Interviewer: Which surface of the target does this binder cover?

Designer: A largely helical face of the ribosomal processing cysteine protease Prp, where small alanine and glycine residues lie among larger hydrophobic ones, with a loop at one end and charged side chains at the other. The binder is a 65-residue minibinder that lays two helices across it.

Interviewer: The target sequence is: MITAKFKKKNNQIYWYQVNGHAGFANIGNDIVCAGVSALYITVTNALLSFGKTFERDEGYFILDPTDKELASLKILYDGIVSIAEQYPEHVKVEE

The starting binder is: HKSRPEIIREIKALLAPIFKNMMKLLNEFAEEKAGSKEGKEEAKELTEITVKAFQKAAKDILEAV

Here is the predicted structure of the unmutated complex.
Amino acid sequence: MITAKFKKKNNQIYWYQVNGHAGFANIGNDIVCAGVSALYITVTNALLSFGKTFERDEGYFILDPTDKELASLKILYDGIVSIAEQYPEHVKVEE
Amino acid sequence: HKSRPEIIREIKALLAPIFKNMMKLLNEFAEEKAGSKEGKEEAKELTEITVKAFQKAAKDILEAV
């Protein structure tokens, strides 16, 4: 079970965590893990490169997000929600 | 019981719509920002970084199969 957690303030994501993605070593055995990992890795690396995202509380905290951080977070959120709708026994989204 | 080529095909089939939706969102952001030179540069930066990171993540995922 992959669990994606999002914390919001004023309807804006400021922290996220994705637990249970099996890492690269297990991707060949779980297509859903591959899809979630692609989104998570992509968006996390983009956010880190913008310099306003930091590890906190076993997740990632976004400090004073600008429009590009918000767009990146929407890519992650909408993508994981879409996977969870297709694979509800594999992916759970918590807010 | 899935072979490696079958697993690769299934991963690509899942990654394709993910990338398509990502590009849709990147294009919407770019259109929202098109009203200024600064906005156009911000949208170009986001698109370049995001697409490059996705291509790398997808490559690494498929090589791990």

What kind of evidence do we have?

Designer: Every structure and binding outcome here is computed, and none is measured. Each candidate is compared with the working design, meaning the best one so far.

Interviewer: What does I61V do in the binder's second helix?

Designer: It is expected to reduce affinity. Binder I61 reaches target F24, I27, S37 and A38, whereas valine, a carbon shorter, meets target A34 and A38. Losing reach toward the target's F24 loop is a plausible cause, although contacts also shift elsewhere.

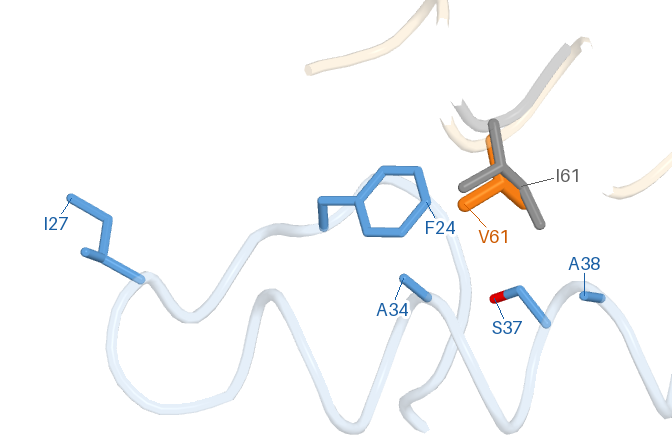
I61V beside target F24, I27, A34, S37 and A38, with the old side chain gray, the new one orange and target residues blue. These views use one predicted model apiece and draw its polar contacts as dashes; the description keeps to bonds found in a majority of the models.

Interviewer: What about L14Q in the first helix, with A64W in the second?

Designer: Computed binding goes down sharply. Binder L14 lies against target I31 and G35, and glutamine keeps only I31. Tryptophan touches target F24, as alanine does, while binder M22 loses target T42. A polar amide may suit this hydrophobic patch poorly, but the two mutations cannot be judged separately.

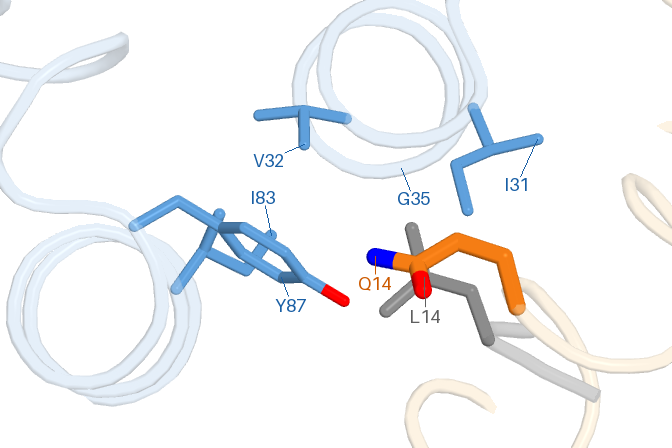
L14Q with target I31, V32, G35, I83 and Y87.

Interviewer: And L26F, in the first helix?

Designer: The predicted effect is strongly negative. Leucine rests against target I75, but with phenylalanine the binder has no reliable placement. The rigid ring may be too bulky for the space, though that is only an inference.

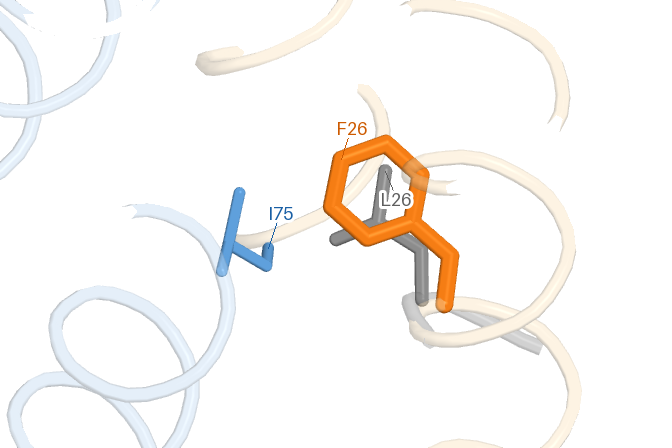
L26F with target I75.

Interviewer: Suppose a candidate combines F29I and F54Y, one on each helix.

Designer: That is predicted to diminish binding greatly. Binder F29 spreads across target D67, K68 and A71, and binder F54 meets target T42. One mutation removes a ring and the other adds a hydroxyl, but the resulting complex is too uncertain to show what either does.

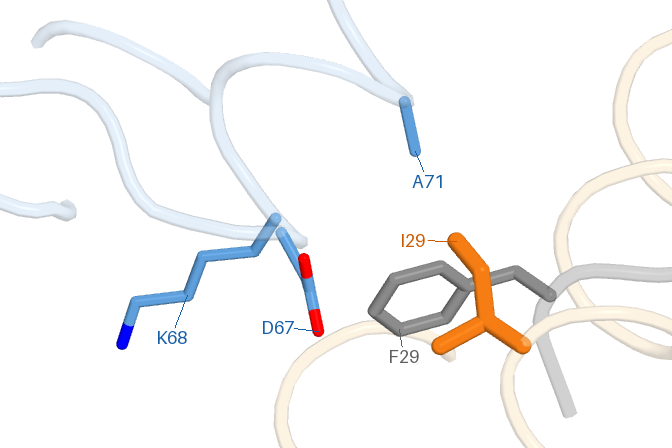
F29I with target D67, K68 and A71.

Interviewer: How do M22E and F29Y fare together in the first helix?

Designer: They are expected to reduce affinity substantially, and no dependable arrangement emerges. Binder M22 normally lies between target T42 and I75, where burying a glutamate's charge could be costly. The tyrosine hydroxyl, near target D67, K68 and A71, might also contribute.

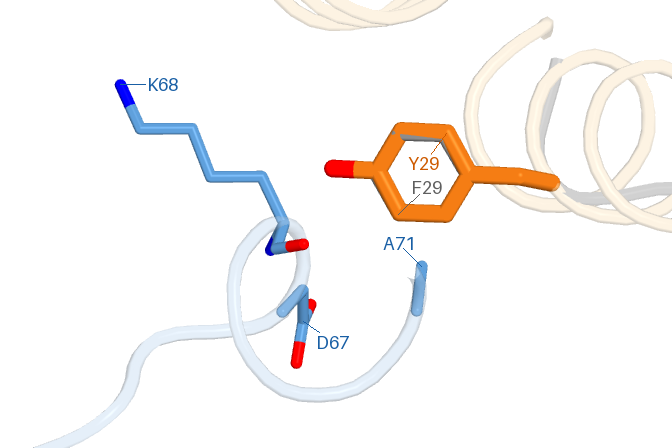
F29Y with target D67, K68 and A71.

Interviewer: What happens with E45I and A57S in the second helix?

Designer: Computed binding goes far down. Binder E45 forms a salt bridge with target K68, while the uncharged isoleucine merely grazes target F50. Serine trades alanine's packing against target I41 for glancing contacts with F24, A38, I41 and T42. Binder M22 and F54 also lose target T42, so several losses could share the blame.

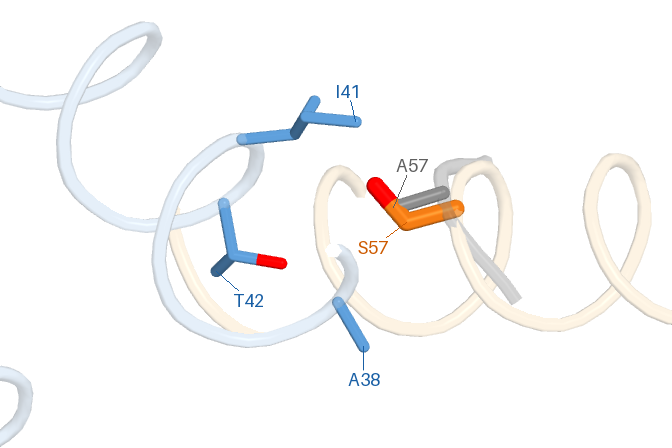
A57S with target A38, I41 and T42.

Interviewer: And M22F with E45D?

Designer: The pair has a large negative predicted effect. A stiff ring replaces the flexible methionine beside target T42 and I75, and aspartate keeps the charge facing target K68 but shortens its reach. Either could matter, and the binder's position is too doubtful to say more.

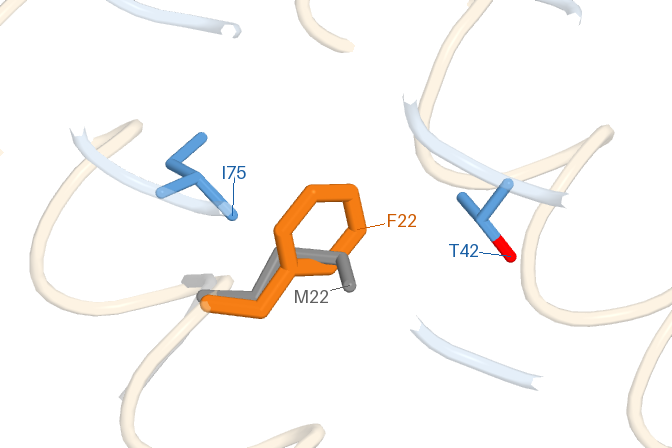
M22F with target T42 and I75.

Interviewer: What does L46A do, in the second helix?

Designer: It is predicted to diminish binding. Alanine still touches target F50, as leucine does, but binder E45 loses its salt bridge to target K68, and binder M22 loses target T42. Leucine's volume may help hold the surrounding interface in position.

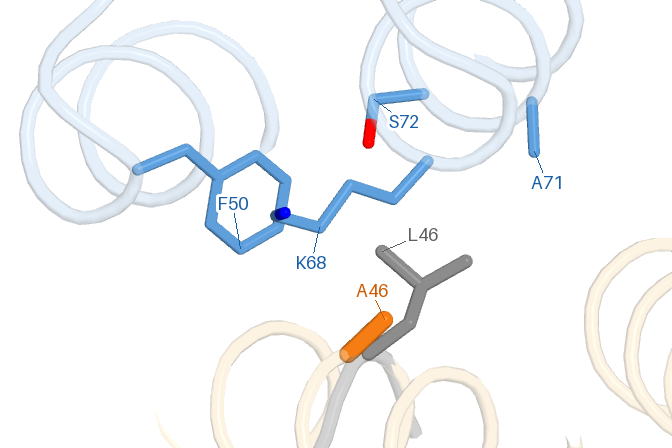
L46A with target F50, K68, A71 and S72.

Interviewer: How about I7T, early in the first helix?

Designer: Computed binding goes down steeply. Both side chains contact target G28, and the only contact lost is the distant one between binder M22 and target T42. Threonine is smaller and more polar, but the contacts do not explain so large an effect.

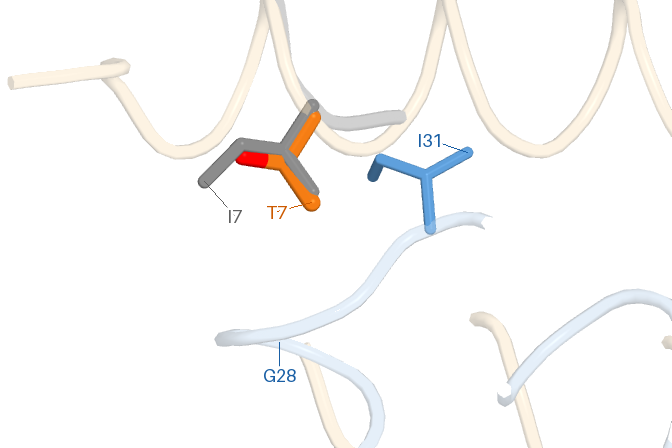
I7T with target G28 and I31.

Interviewer: What is the outcome for F54I?

Designer: It is expected to reduce affinity greatly. Phenylalanine sits against target T42, and the isoleucine candidate cannot be placed with confidence. A smaller side chain that branches near the backbone may fail to fill the ring's space.

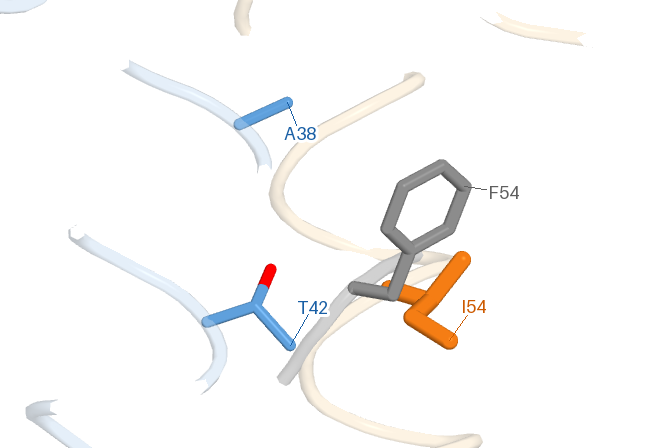
F54I with target A38 and T42.

Interviewer: And I11F in the first helix, together with E45S?

Designer: The predicted effect is negative, and large. Phenylalanine keeps isoleucine's contact with target A34, while serine gives up the salt bridge to target K68 and finds no lasting partner. The lost charge pair is a reasonable suspect, but this candidate does not isolate it.

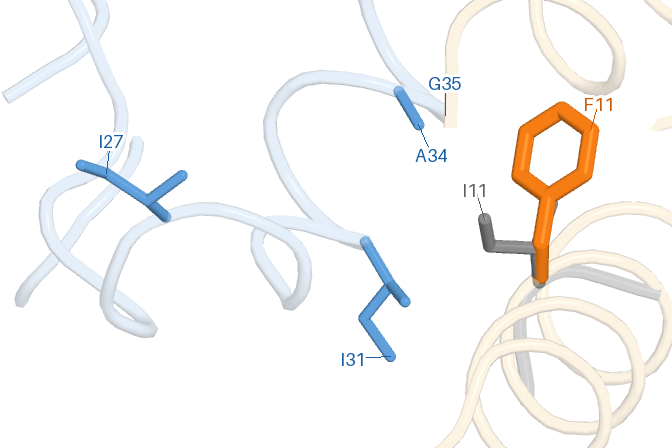
I11F with target I27, I31, A34 and G35.

Interviewer: What about I11Y alone?

Designer: Computed binding goes down. Tyrosine touches target I31 as well as A34, but binder M22 loses target T42 and binder D60 loses target F24. The larger ring may nudge the whole binder, so that a local gain comes with losses elsewhere.

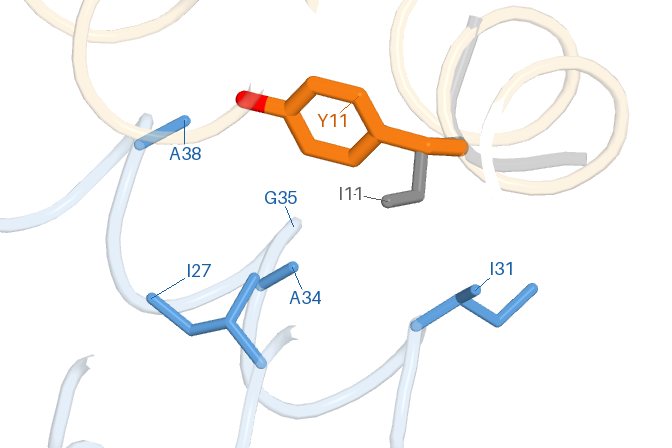
I11Y with target I27, I31, A34, G35 and A38.

Interviewer: How does L46I compare with the working design?

Designer: It is predicted to diminish binding severely. The side chain switches from target F50 to K68, while binder L14 loses target I31 and binder M22 loses target T42. Isoleucine matches leucine in size, so shape seems to matter. Alanine, which keeps the F50 contact, costs less.

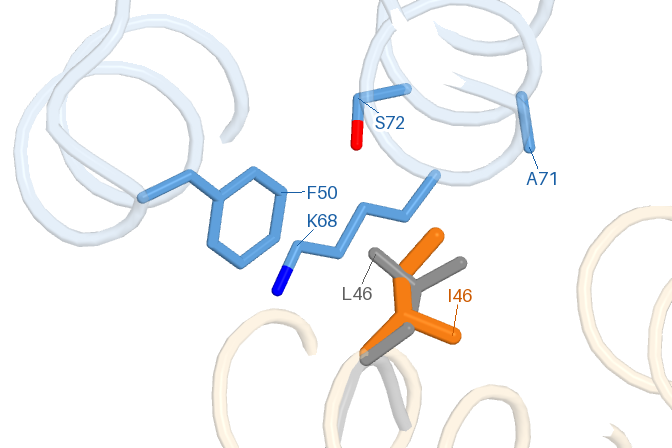
L46I with target F50, K68, A71 and S72.

Interviewer: And F54Y by itself?

Designer: The predicted effect is negative. Tyrosine retains the contact with target T42, so the contacts offer no clear reason, though the hydroxyl may be awkward to bury. The loss is milder than with F29I included, suggesting that F29I does harm of its own in that pair.

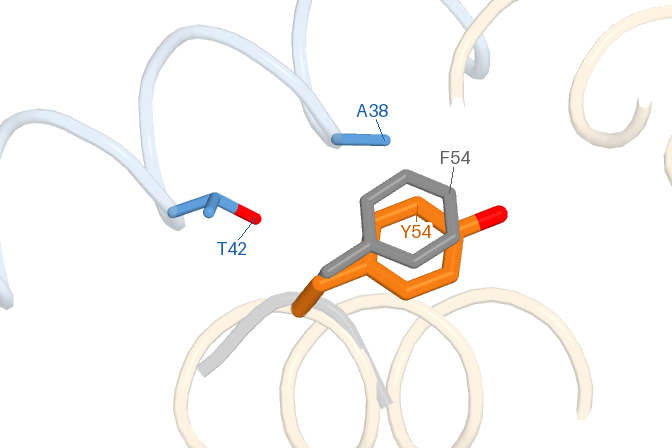
F54Y with target A38 and T42.

Interviewer: What does L14A do?

Designer: Computed binding goes down a long way, and the binder's placement becomes uncertain. Leucine covers target I31 and G35. Because glycine has no side chain, the binder probably has to supply the bulk there, and alanine offers little.

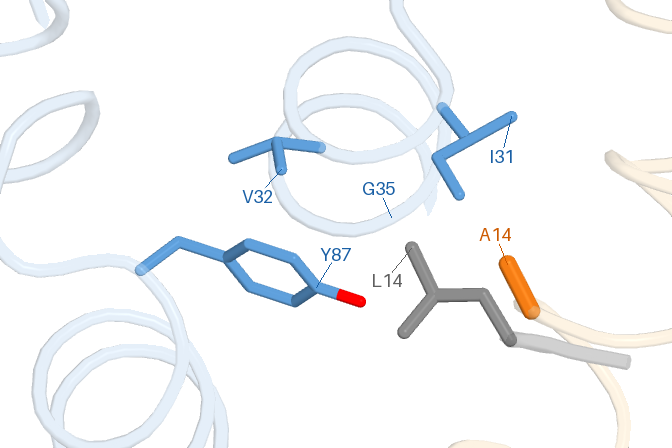
L14A with target I31, V32, G35 and Y87.

Interviewer: What about L25S in the first helix, with A64K?

Designer: This candidate is expected to enhance affinity greatly, and it becomes the working design. Binder L25 touches target K74 and I75, while serine keeps only I75. Lysine meets target F24 as alanine does, and binder D60 loses its contact with that residue. These contacts do not explain the gain. Polar side chains may suit these sites, but neither mutation can take the credit alone.

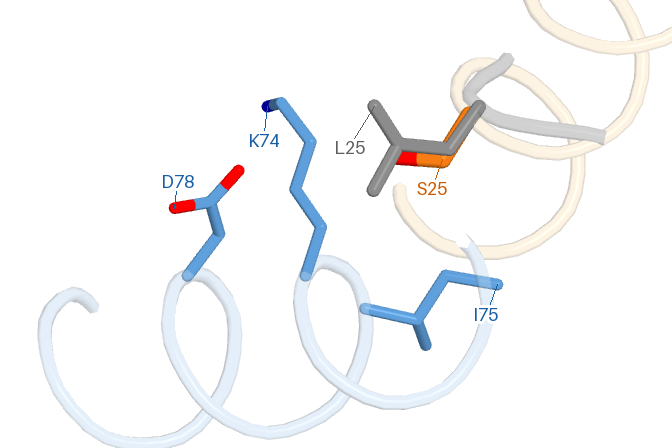
L25S with target K74, I75 and D78.

Interviewer: With those carried forward, what does L15F do in the first helix?

Designer: It is predicted to boost binding, so it joins the working design. Leucine only brushes target A34, G35 and A38, whereas phenylalanine settles against them. Such small residues leave a shallow surface on the target helix, which a broad, flat ring probably covers better.

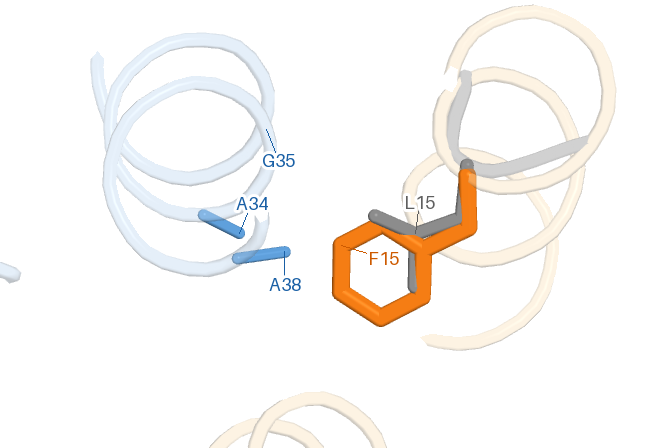
L15F with target A34, G35 and A38.

Interviewer: And A53Q, in the second helix?

Designer: Computed binding is essentially unchanged, so the working design keeps alanine. Glutamine preserves the contact with target T42 and adds packing and a hydrogen bond with target N45. A backbone hydrogen bond also appears between binder F54 and target T42. The new bonds may only repay the cost of taking polar groups out of water.

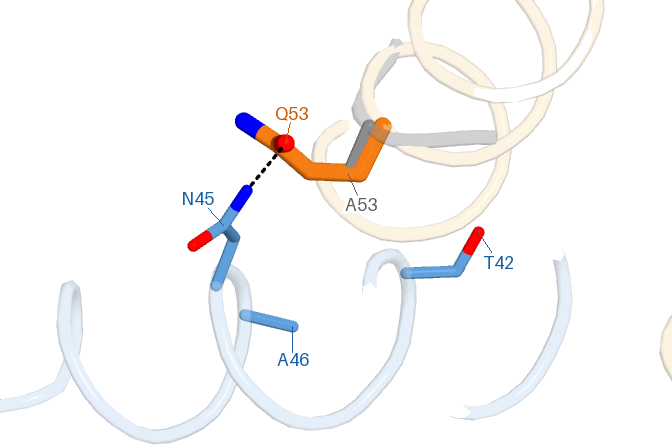
A53Q with target T42, N45 and A46.

Interviewer: What happens with F54K?

Designer: It is expected to reduce affinity sharply. Lysine hardly reaches target T42, where phenylalanine makes firm contact. Binder F19 gains target A38 and binder L46 gains target K68, but binder E45 loses its salt bridge. A flexible, charged chain seems a poor substitute for the nonpolar ring.

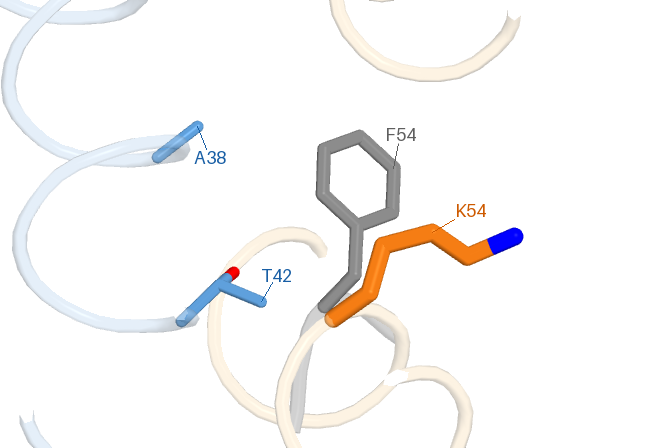
F54K with target A38 and T42.

Interviewer: Which design is best overall?

Designer: The one carrying L15F, L25S and A64K. Its computed binding is far above that of the start, and its interface is predicted with confidence. Its sequence is: HKSRPEIIREIKALFAPIFKNMMKSLNEFAEEKAGSKEGKEEAKELTEITVKAFQKAAKDILEKV

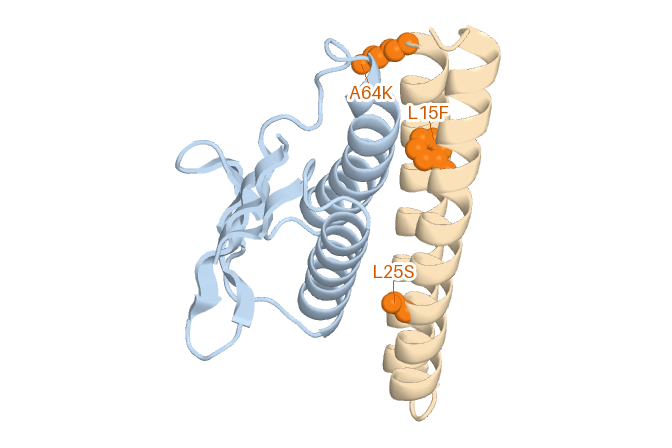
The final complex, with the target pale blue, the binder pale orange and the side chains changed by L15F, L25S and A64K as orange spheres.

Interviewer: So what does this target want from a binder?

Designer: The predictions favor closely fitted hydrophobic side chains along the target helix from I31 to T42. On the binder, that means isoleucine at 11, leucine at 14 and phenylalanine at 15 over target I31, A34, G35 and A38, with isoleucine at 7 nearby and at 61 reaching target F24. Against target T42, they favor phenylalanine at binder position 54, where tyrosine is a poorer choice and isoleucine and lysine are far poorer.

Further along, they favor binder L26 against target I75 and binder L46 against target F50. They also support keeping binder M22 between target T42 and I75, binder F29 across target D67, K68 and A71, and binder E45 paired with target K68, although that evidence comes from combined mutations. Serine at binder position 25 and lysine at 64 are favored as a pair, and position 53 accepts either alanine or glutamine.

The predictions argue against shortening the well-fitted hydrophobic side chains, making them polar or changing their branching. Added rings depend on location: one helps at binder position 15, where the original contact is loose, but those tried at 11 and 26 are disfavored. An extra contact or hydrogen bond does not by itself raise computed binding.